Biochemist: How does a binder grip a surface where exposed aromatic rings sit among aspartates? The rings want to be covered, but burying a carboxylate without a polar partner is costly. The target is a glycosyl hydrolase family 28-related protein from Halocatena marina, possibly just one domain of it, and the binder is a nanobody.

The target sequence is: MHESADTLFDIRDYGVTDDGEHYDTDAIQFALDDCAASGGTVYVSAGDYLSAALTVRDQTTLHVAAGATLRFVR

The starting nanobody is: QVQLVESGGGLVQAGGSLRLSCAASGLTISSYSLGWFRQAPGKEREFVAAISRSGVTLYADSVKGRFTISRDNSKNTQYLQMNSLKPEDTAVYYCAAGVRGNPDPSSKDAYWGQGTQVTVSS

This is the structural model for those sequences.
């Protein structure tokens, strides 16, 4: 399969707050769910994100870009 | 040959409720994220709500706590339950399939319905 820009799921398209204080869990999980339909990459762009547990499917790349911090809370 | 048909719009007094339905044919909604957008006169189309394939929901801040998106894959239909309606909710409401949960109203890769009018009187 040829990967293209159409298989890149940027979490900013899902309404993240990226303030490191409010949960971005639902936005990130929505991107993961969309990515699982076709395969590809969930892209975490520069920013500070707080998340609860996420479900990541097989054949999904989670790409944390330079300048991005993804912090998990139990 | 894909068709999305909204229903359930109408005129309602402020504080009231409406339930919009969007029936799909020519596609199987279980394969898609789904959503609702709205457009008021003189304004750009804006995001209202989305639901992922696994049931994760996203809402515009202006409707959180008042609107609920849901899907029934067995009926090939999505719904928008709108409670505590306000005059500022007056708009044409569009359902969509294949949205990326993105509040970008220009998403061209999604399938769109024709719209249903919701009018909330004070």
């Amino acid at each position: 399969m040829h990967e293209s820009a159409d298989t890149l799921f940027d979490i900013r398209d899902y309404g993240v707050t990226d303030d490191g204080e409010h949960y971005d869990t639902d936005a990130i999980q929505f991107a993961l769910d969309d990515c699982a339909a076709s395969g590809g990459t969930v892209y975490v762009s520069a920013g500070d994100y707080l998340s609860a547990a996420l479900t990541v499917r097989d054949q999904t790349t989670l790409h944390v870009a330079a300048g991005a911090t993804l912090r998990f809370v139990r | 040959q894909v068709q999305l048909v909204e229903s359930g719009g109408g005129l309602v007094q402020a504080g009231g409720s409406l339930r919009l339905s969007c029936a799909a044919s020519g596609l199987t909604i279980s394969s898609y994220s789904l959503g609702w957008f709205r457009q008021a006169p003189g304004k750009e189309r804006e995001f209202v709500a989305a639901i992922s394939r696994s049931g994760v929901t996203l809402y515009a801040d202006s409707v959180k706590g008042r609107f609920t998106i849901s899907r029934d894959n067995s009926k090939n239909t999505q719904y928008l339950q709108m409670n505590s309606l306000k005059p500022e909710d007056t708009a044409v409401y569009y359902c969509a399939a294949g949205v990326r949960g993105n509040p970008d109203p220009s998403s061209k890769d999604a399938y769109w319905g024709q719209g249903t009018q919701v009018t909330v009187s004070s």

Structural biologist: All structures and effects here come from computation, not from experiment. Numbering runs sequentially along each chain, with no antibody scheme. The site is mostly helical, and the nanobody meets it with all three CDR loops. Each mutant is compared with the template, meaning the best design so far.

Biochemist: Take S52F with R100K. The binder's S52, in CDR2, touches the target's F30 and hydrogen-bonds to D33. Its R100, in CDR3, lies against F9 and bonds to the backbone of D6 and L8. What happens?

Structural biologist: The mutant ranks far worse, with no reliable binding pose. Phenylalanine cannot replace the hydroxyl's bond, and lysine has fewer hydrogen-bond donors than arginine, so either could be responsible.

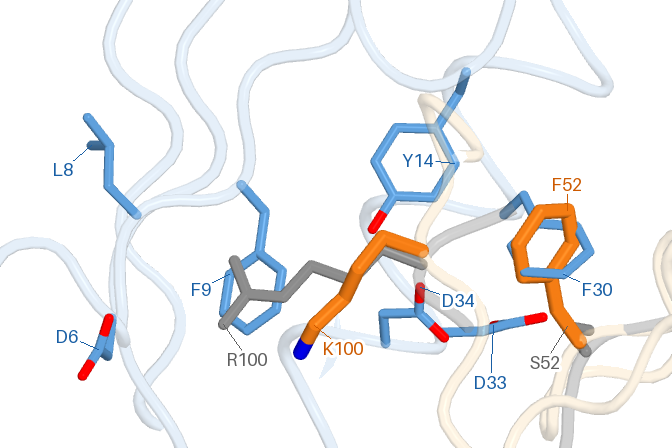
S52F and R100K laid onto the template's pose near the target's D6, L8, F9, F30 and D33, with old side chains gray, new ones orange and target residues blue. These views use one predicted model apiece and draw its polar contacts as dashes; a bond that most other predictions lack is treated as absent in the text.

Biochemist: What about V56T? That CDR2 valine rests against the target's D26, Q29 and F30.

Structural biologist: The predicted effect is strongly negative, and the nanobody cannot be placed with confidence. Threonine has nearly the same shape, which suggests that this spot needs a nonpolar methyl where threonine puts a hydroxyl.

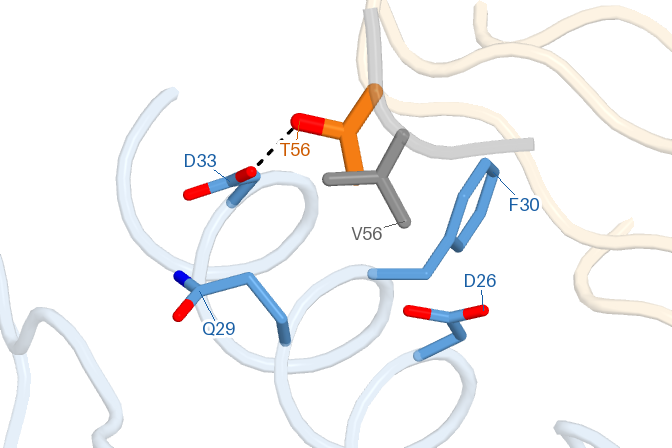
V56T beside the target's D26, Q29, F30 and D33.

Biochemist: And S52P with P103L? Again the serine bonded to D33 changes, along with a CDR3 proline that only grazes the target's D13.

Structural biologist: By the score it is far inferior, and no dependable pose emerges. Adding one proline and removing another could reshape both loops, besides costing the bond to D33.

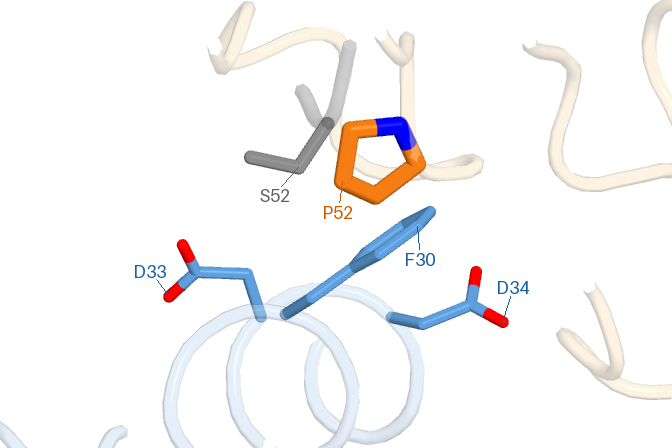
S52P with the target's F30, D33 and D34.

Biochemist: The binder's L58, in CDR2, contacts Y14, D26 and F30. How does L58W fare among those rings?

Structural biologist: It ranks much worse, without a trustworthy pose. An indole may simply be too large for the space that leucine fills.

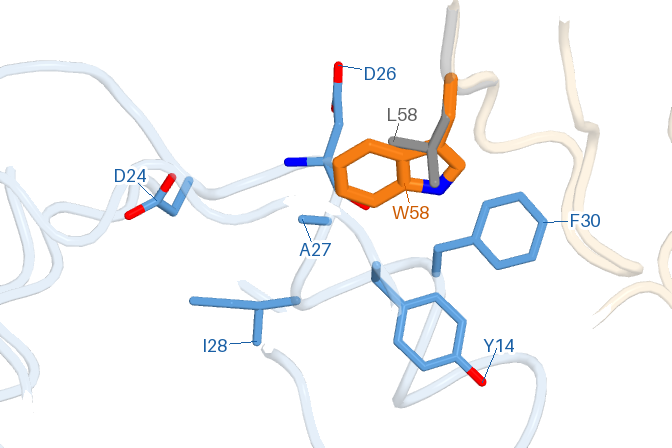
L58W laid onto the template's pose, near the target's Y14, D26, A27 and F30.

Biochemist: Consider S33D with N102Y. The binder's S33, in CDR1, touches F30, while N102 in CDR3 makes a backbone-to-backbone hydrogen bond with D13.

Structural biologist: The predicted effect is heavily negative, and the docking becomes uncertain. The new carboxylate may be repelled by this acidic surface, or the tyrosine may displace CDR3. The pair cannot be separated.

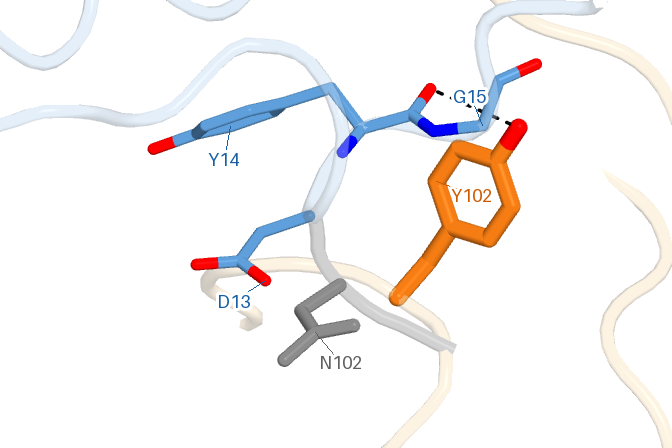
N102Y beside the target's D13, Y14 and G15.

Biochemist: What do R53W and G101I do? The CDR2 arginine lies against the target's A37, and the CDR3 glycine only brushes D13, Y14, F30 and D34.

Structural biologist: This mutant ranks better and becomes the template. W53 lies against the target's D33 and R57 and hydrogen-bonds to the D33 backbone, while I101 makes only light contacts. The binder's S54 gains a bond to R57 and P103 settles against Y14, though D104 comes near the like-charged D13. Plausibly an indole suits the neighborhood of R57 better than another positive charge does, but isoleucine could also help by restricting the loop.

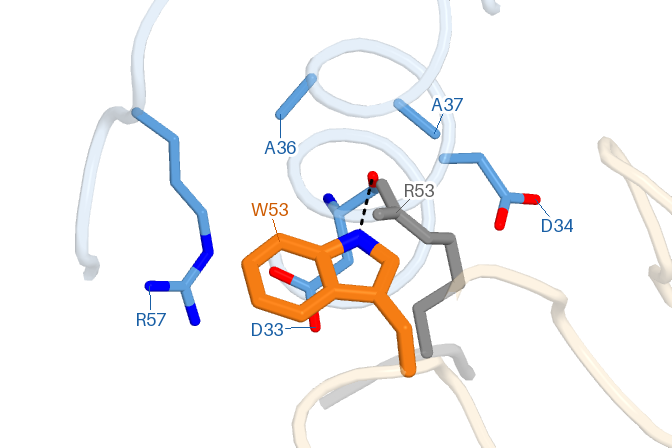
R53W among the target's D33, D34, A36, A37 and R57.

Biochemist: The binder's A50, in CDR2, touches the F30 ring. What about A50Y?

Structural biologist: It is far inferior by the score, with no convincing placement. There is probably no room for a second ring where a methyl already reaches F30.

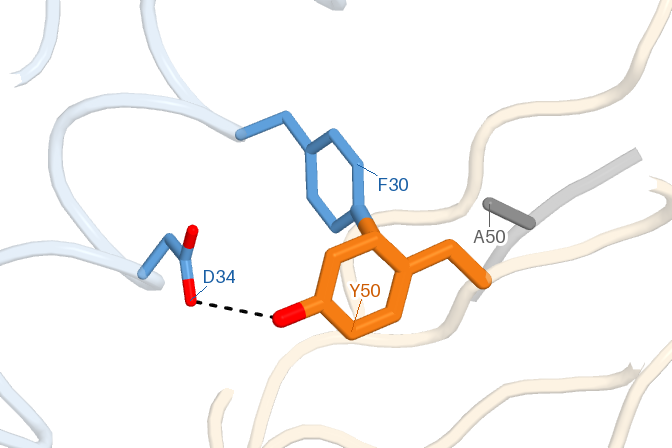
A50Y near the target's F30 and D34.

Biochemist: And S52K with R100D? The serine still meets F30 and D33, and the arginine holds F9 and the L8 backbone.

Structural biologist: That ranks far worse, and the pose is unresolved. Lysine could in principle pair with D33, but may be too long for this spot. Aspartate, meanwhile, cannot donate arginine's bonds and adds negative charge near an acidic target.

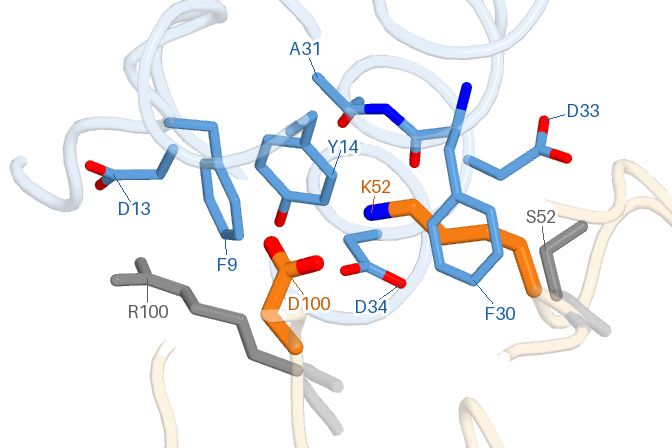
S52K and R100D laid onto the template's pose, near the target's F9, F30, D33 and D34.

Biochemist: In this template, the binder's S33 touches F30 and also hydrogen-bonds to D34, while I101 skims Y14, F30 and D34. What comes of S33R with I101Y?

Structural biologist: The predicted effect is negative. R33 keeps the F30 contact and forms a salt bridge with D34, Y101 leans on D13, and R100 gains a salt bridge with D6. However, the binder's N102 and P103 both lose Y14. I infer that the larger side chains shift CDR3 at a cost the salt bridges do not repay.

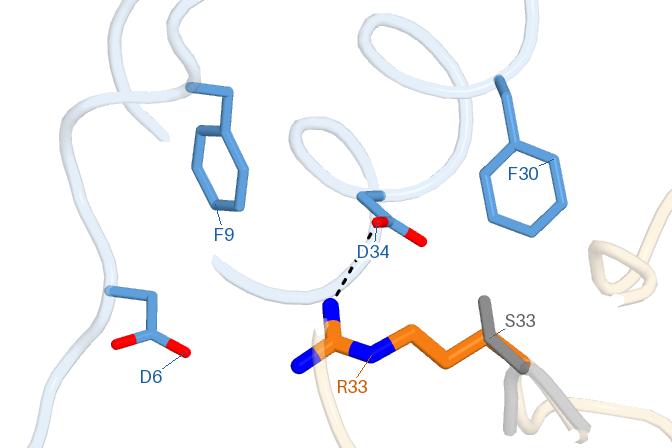
S33R with the target's D6, F9, F30 and D34.

Biochemist: And S33V alone, changing that same partner of F30 and D34?

Structural biologist: The mutant ranks far worse. Valine still touches F30, but the bond to D34 is gone and N102 loses Y14. This position appears to favor a small, neutral hydrogen-bond donor, which would fit the aspartate and arginine mutants too.

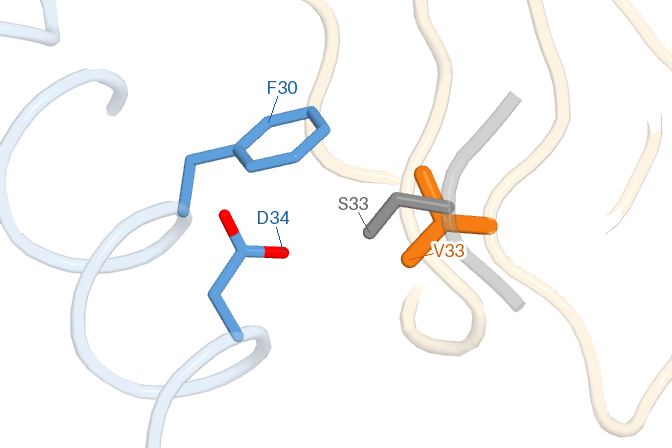
S33V beside the target's F30 and D34.

Biochemist: The binder's S54 hydrogen-bonds to both D33 and R57. What does S54A do?

Structural biologist: The ranking is essentially unchanged, so the template stays. Alanine hardly reaches either residue. Perhaps water replaces those bonds easily; a hydrogen bond in a model need not contribute much.

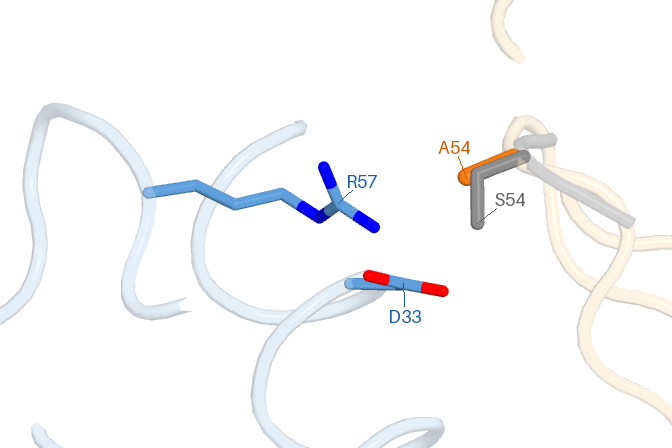
S54A near the target's D33 and R57.

Biochemist: What about L58I, where the leucine now contacts Y14, D26, A27 and F30?

Structural biologist: It is level with the template by the score and is not kept. Isoleucine gives up Y14 and A27 but retains D26 and F30. An aliphatic group of this size seems sufficient.

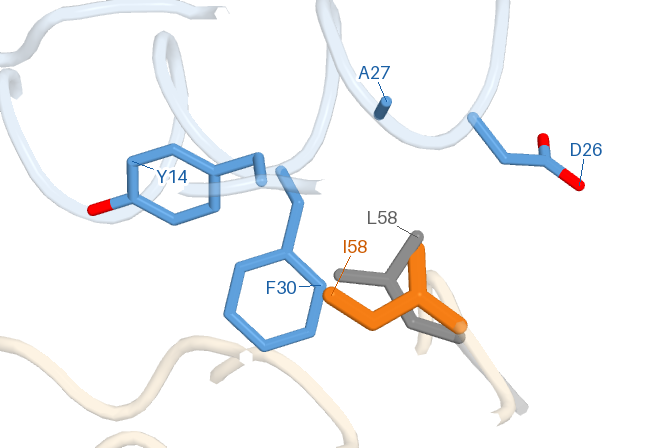
L58I among the target's Y14, D26, A27 and F30.

Biochemist: V99, in CDR3, has only a glancing contact with the target's D34. How does V99K compare?

Structural biologist: It is superior by the score and is carried forward as the template. K99 reaches A37, and R100 gains a bond to the A5 backbone, although L58 loses Y14 and the binder's D109 comes near D6. Lysine forms no salt bridge, so the benefit may come from its reach, the adjustment of R100, or general attraction to an acidic surface.

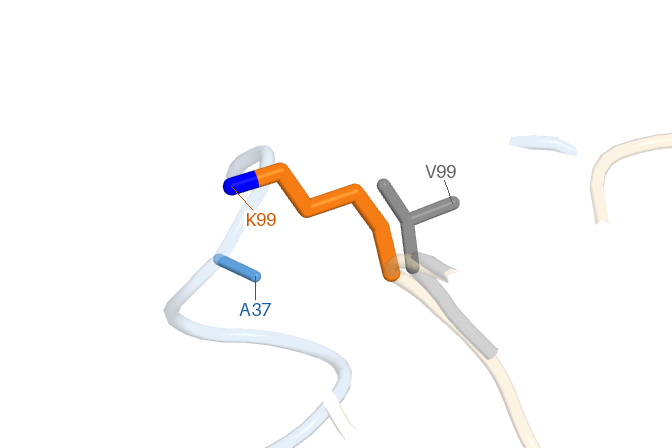
V99K beside the target's A37.

Biochemist: The binder's P103 now rests against Y14. What about P103S?

Structural biologist: The predicted effect is neutral, and proline stays. Serine bonds to the D13 backbone through both its own backbone and its side chain, and L58 regains Y14. These gains seem to offset the lost proline contact.

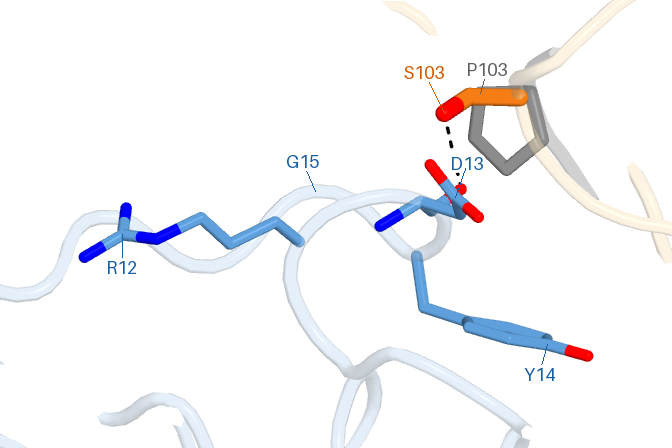
P103S near the target's R12, D13, Y14 and G15.

Biochemist: Take A50V with I51V. The alanine sits against F30, which the neighboring isoleucine scarcely reaches.

Structural biologist: The pair ranks worse. Both positions keep much the same contact with F30, and L58 regains Y14, but N102 loses D13. The contacts give no clear explanation, though crowding at position 50 would agree with A50Y.

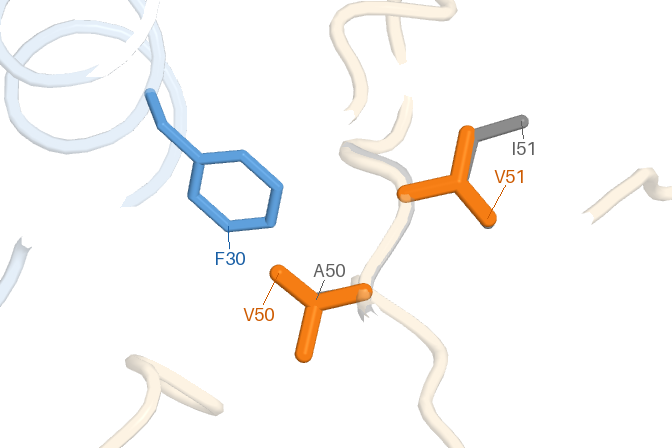
A50V and I51V beside the target's F30.

Biochemist: What of S54T with L58N? The serine bonds to D33 and R57, and the leucine covers D26, A27 and F30.

Structural biologist: By the score it is greatly inferior. T54 keeps the D33 bond and touches R57 without bonding. N58 bonds to the Y14 backbone and still meets F30, but leaves D26 and A27, and K99 loses A37. I suspect the polar amide in a nonpolar spot, although threonine may contribute.

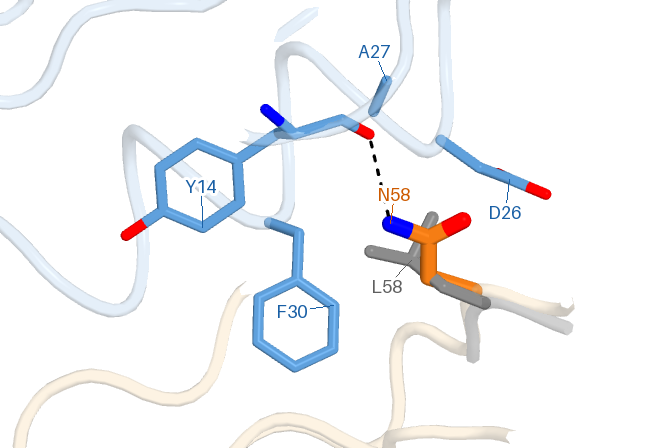
L58N among the target's Y14, D26, A27 and F30.

Biochemist: And S54D with R100K? Alongside that serine's bonds to D33 and R57, the arginine now bonds to the backbone of A5, D6 and L8 and lies against F9.

Structural biologist: The predicted effect is strongly negative. D54 forms a salt bridge with R57 but sits close to the like-charged D33. K100 touches F9 and D34 and makes none of the backbone bonds. Both repulsion and the loss of the guanidinium are plausible causes.

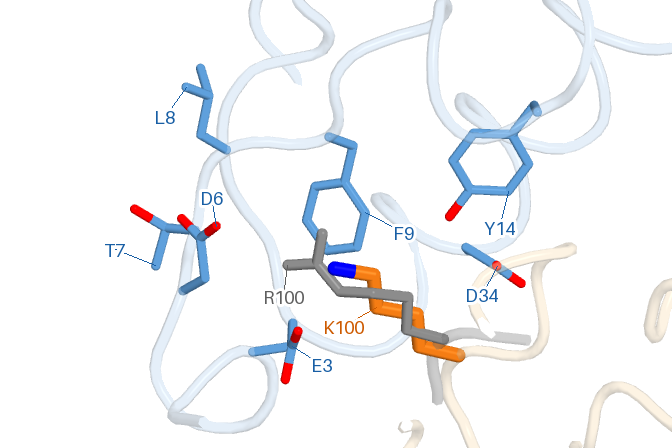
R100K with the target's D6, T7, L8, F9 and D34.

Biochemist: The binder's S31, in CDR1, just brushes A37. What does S31F do?

Structural biologist: It ranks about the same and is not adopted. The ring finds no consistent contact with the target, so this position probably lies outside the useful interface.

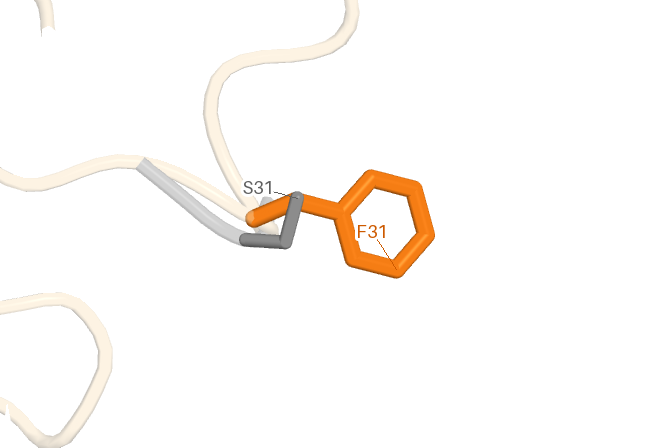
S31F, with no target residue close enough to be drawn.

Biochemist: How about S52A with S54T? Both serines bond to D33, with S52 also touching F30 and S54 also bonding to R57.

Structural biologist: The mutant is inferior by the score. A52 keeps F30 but loses D33, while T54 retains its D33 bond. W53 moves from D33 toward A36 and A37, V56 loses D26, and K99 loses A37. The missing hydroxyl at 52 may loosen CDR2, but threonine cannot be ruled out.

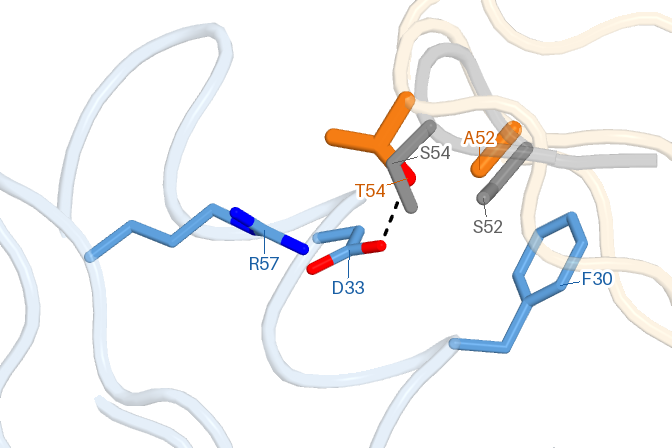
S52A and S54T near the target's F30, D33 and R57.

Biochemist: Which design comes out on top?

Structural biologist: The template carrying R53W, G101I and V99K. It ranks far better than the start, and its predicted interface is confident, now including a hydrogen bond from the I101 backbone to D34.

Its sequence is: QVQLVESGGGLVQAGGSLRLSCAASGLTISSYSLGWFRQAPGKEREFVAAISWSGVTLYADSVKGRFTISRDNSKNTQYLQMNSLKPEDTAVYYCAAGKRINPDPSSKDAYWGQGTQVTVSS

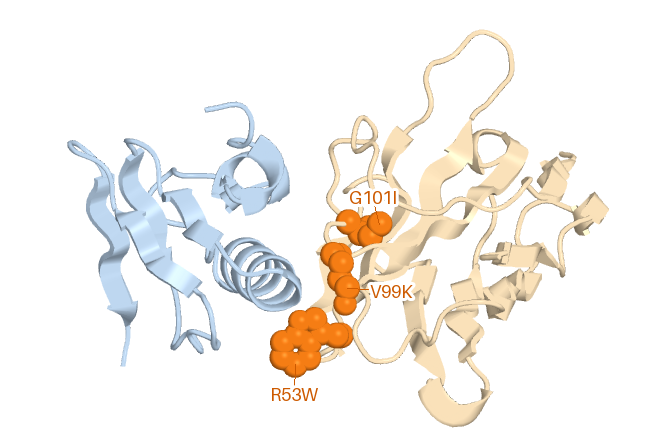
The whole final complex, with the target pale blue, the binder pale orange and the side chains that differ from the start as orange spheres.

Biochemist: So what does this target want from a binder?

Structural biologist: The predictions favor a close fit around the target's F30: a small alanine at binder position 50, nonpolar valine at 56, and leucine or isoleucine at 58. Beside that ring, they favor serines at 33 and 52 to bond with D34 and D33. Arginine at 100 appears to anchor the backbone from A5 to L8. The evidence for 52 and 100 is less direct, since they only ever change alongside another position.

At the edges, the predictions favor lysine at 99, and tryptophan at 53 together with isoleucine at 101. Positions 31, 54 and 103 tolerate phenylalanine, alanine and serine, respectively. What they disfavor is extra bulk around F30, polar replacements for its aliphatic neighbors and, more tentatively, new carboxylates facing the target's aspartates. A new salt bridge is not expected to rescue a design that disturbs this fit.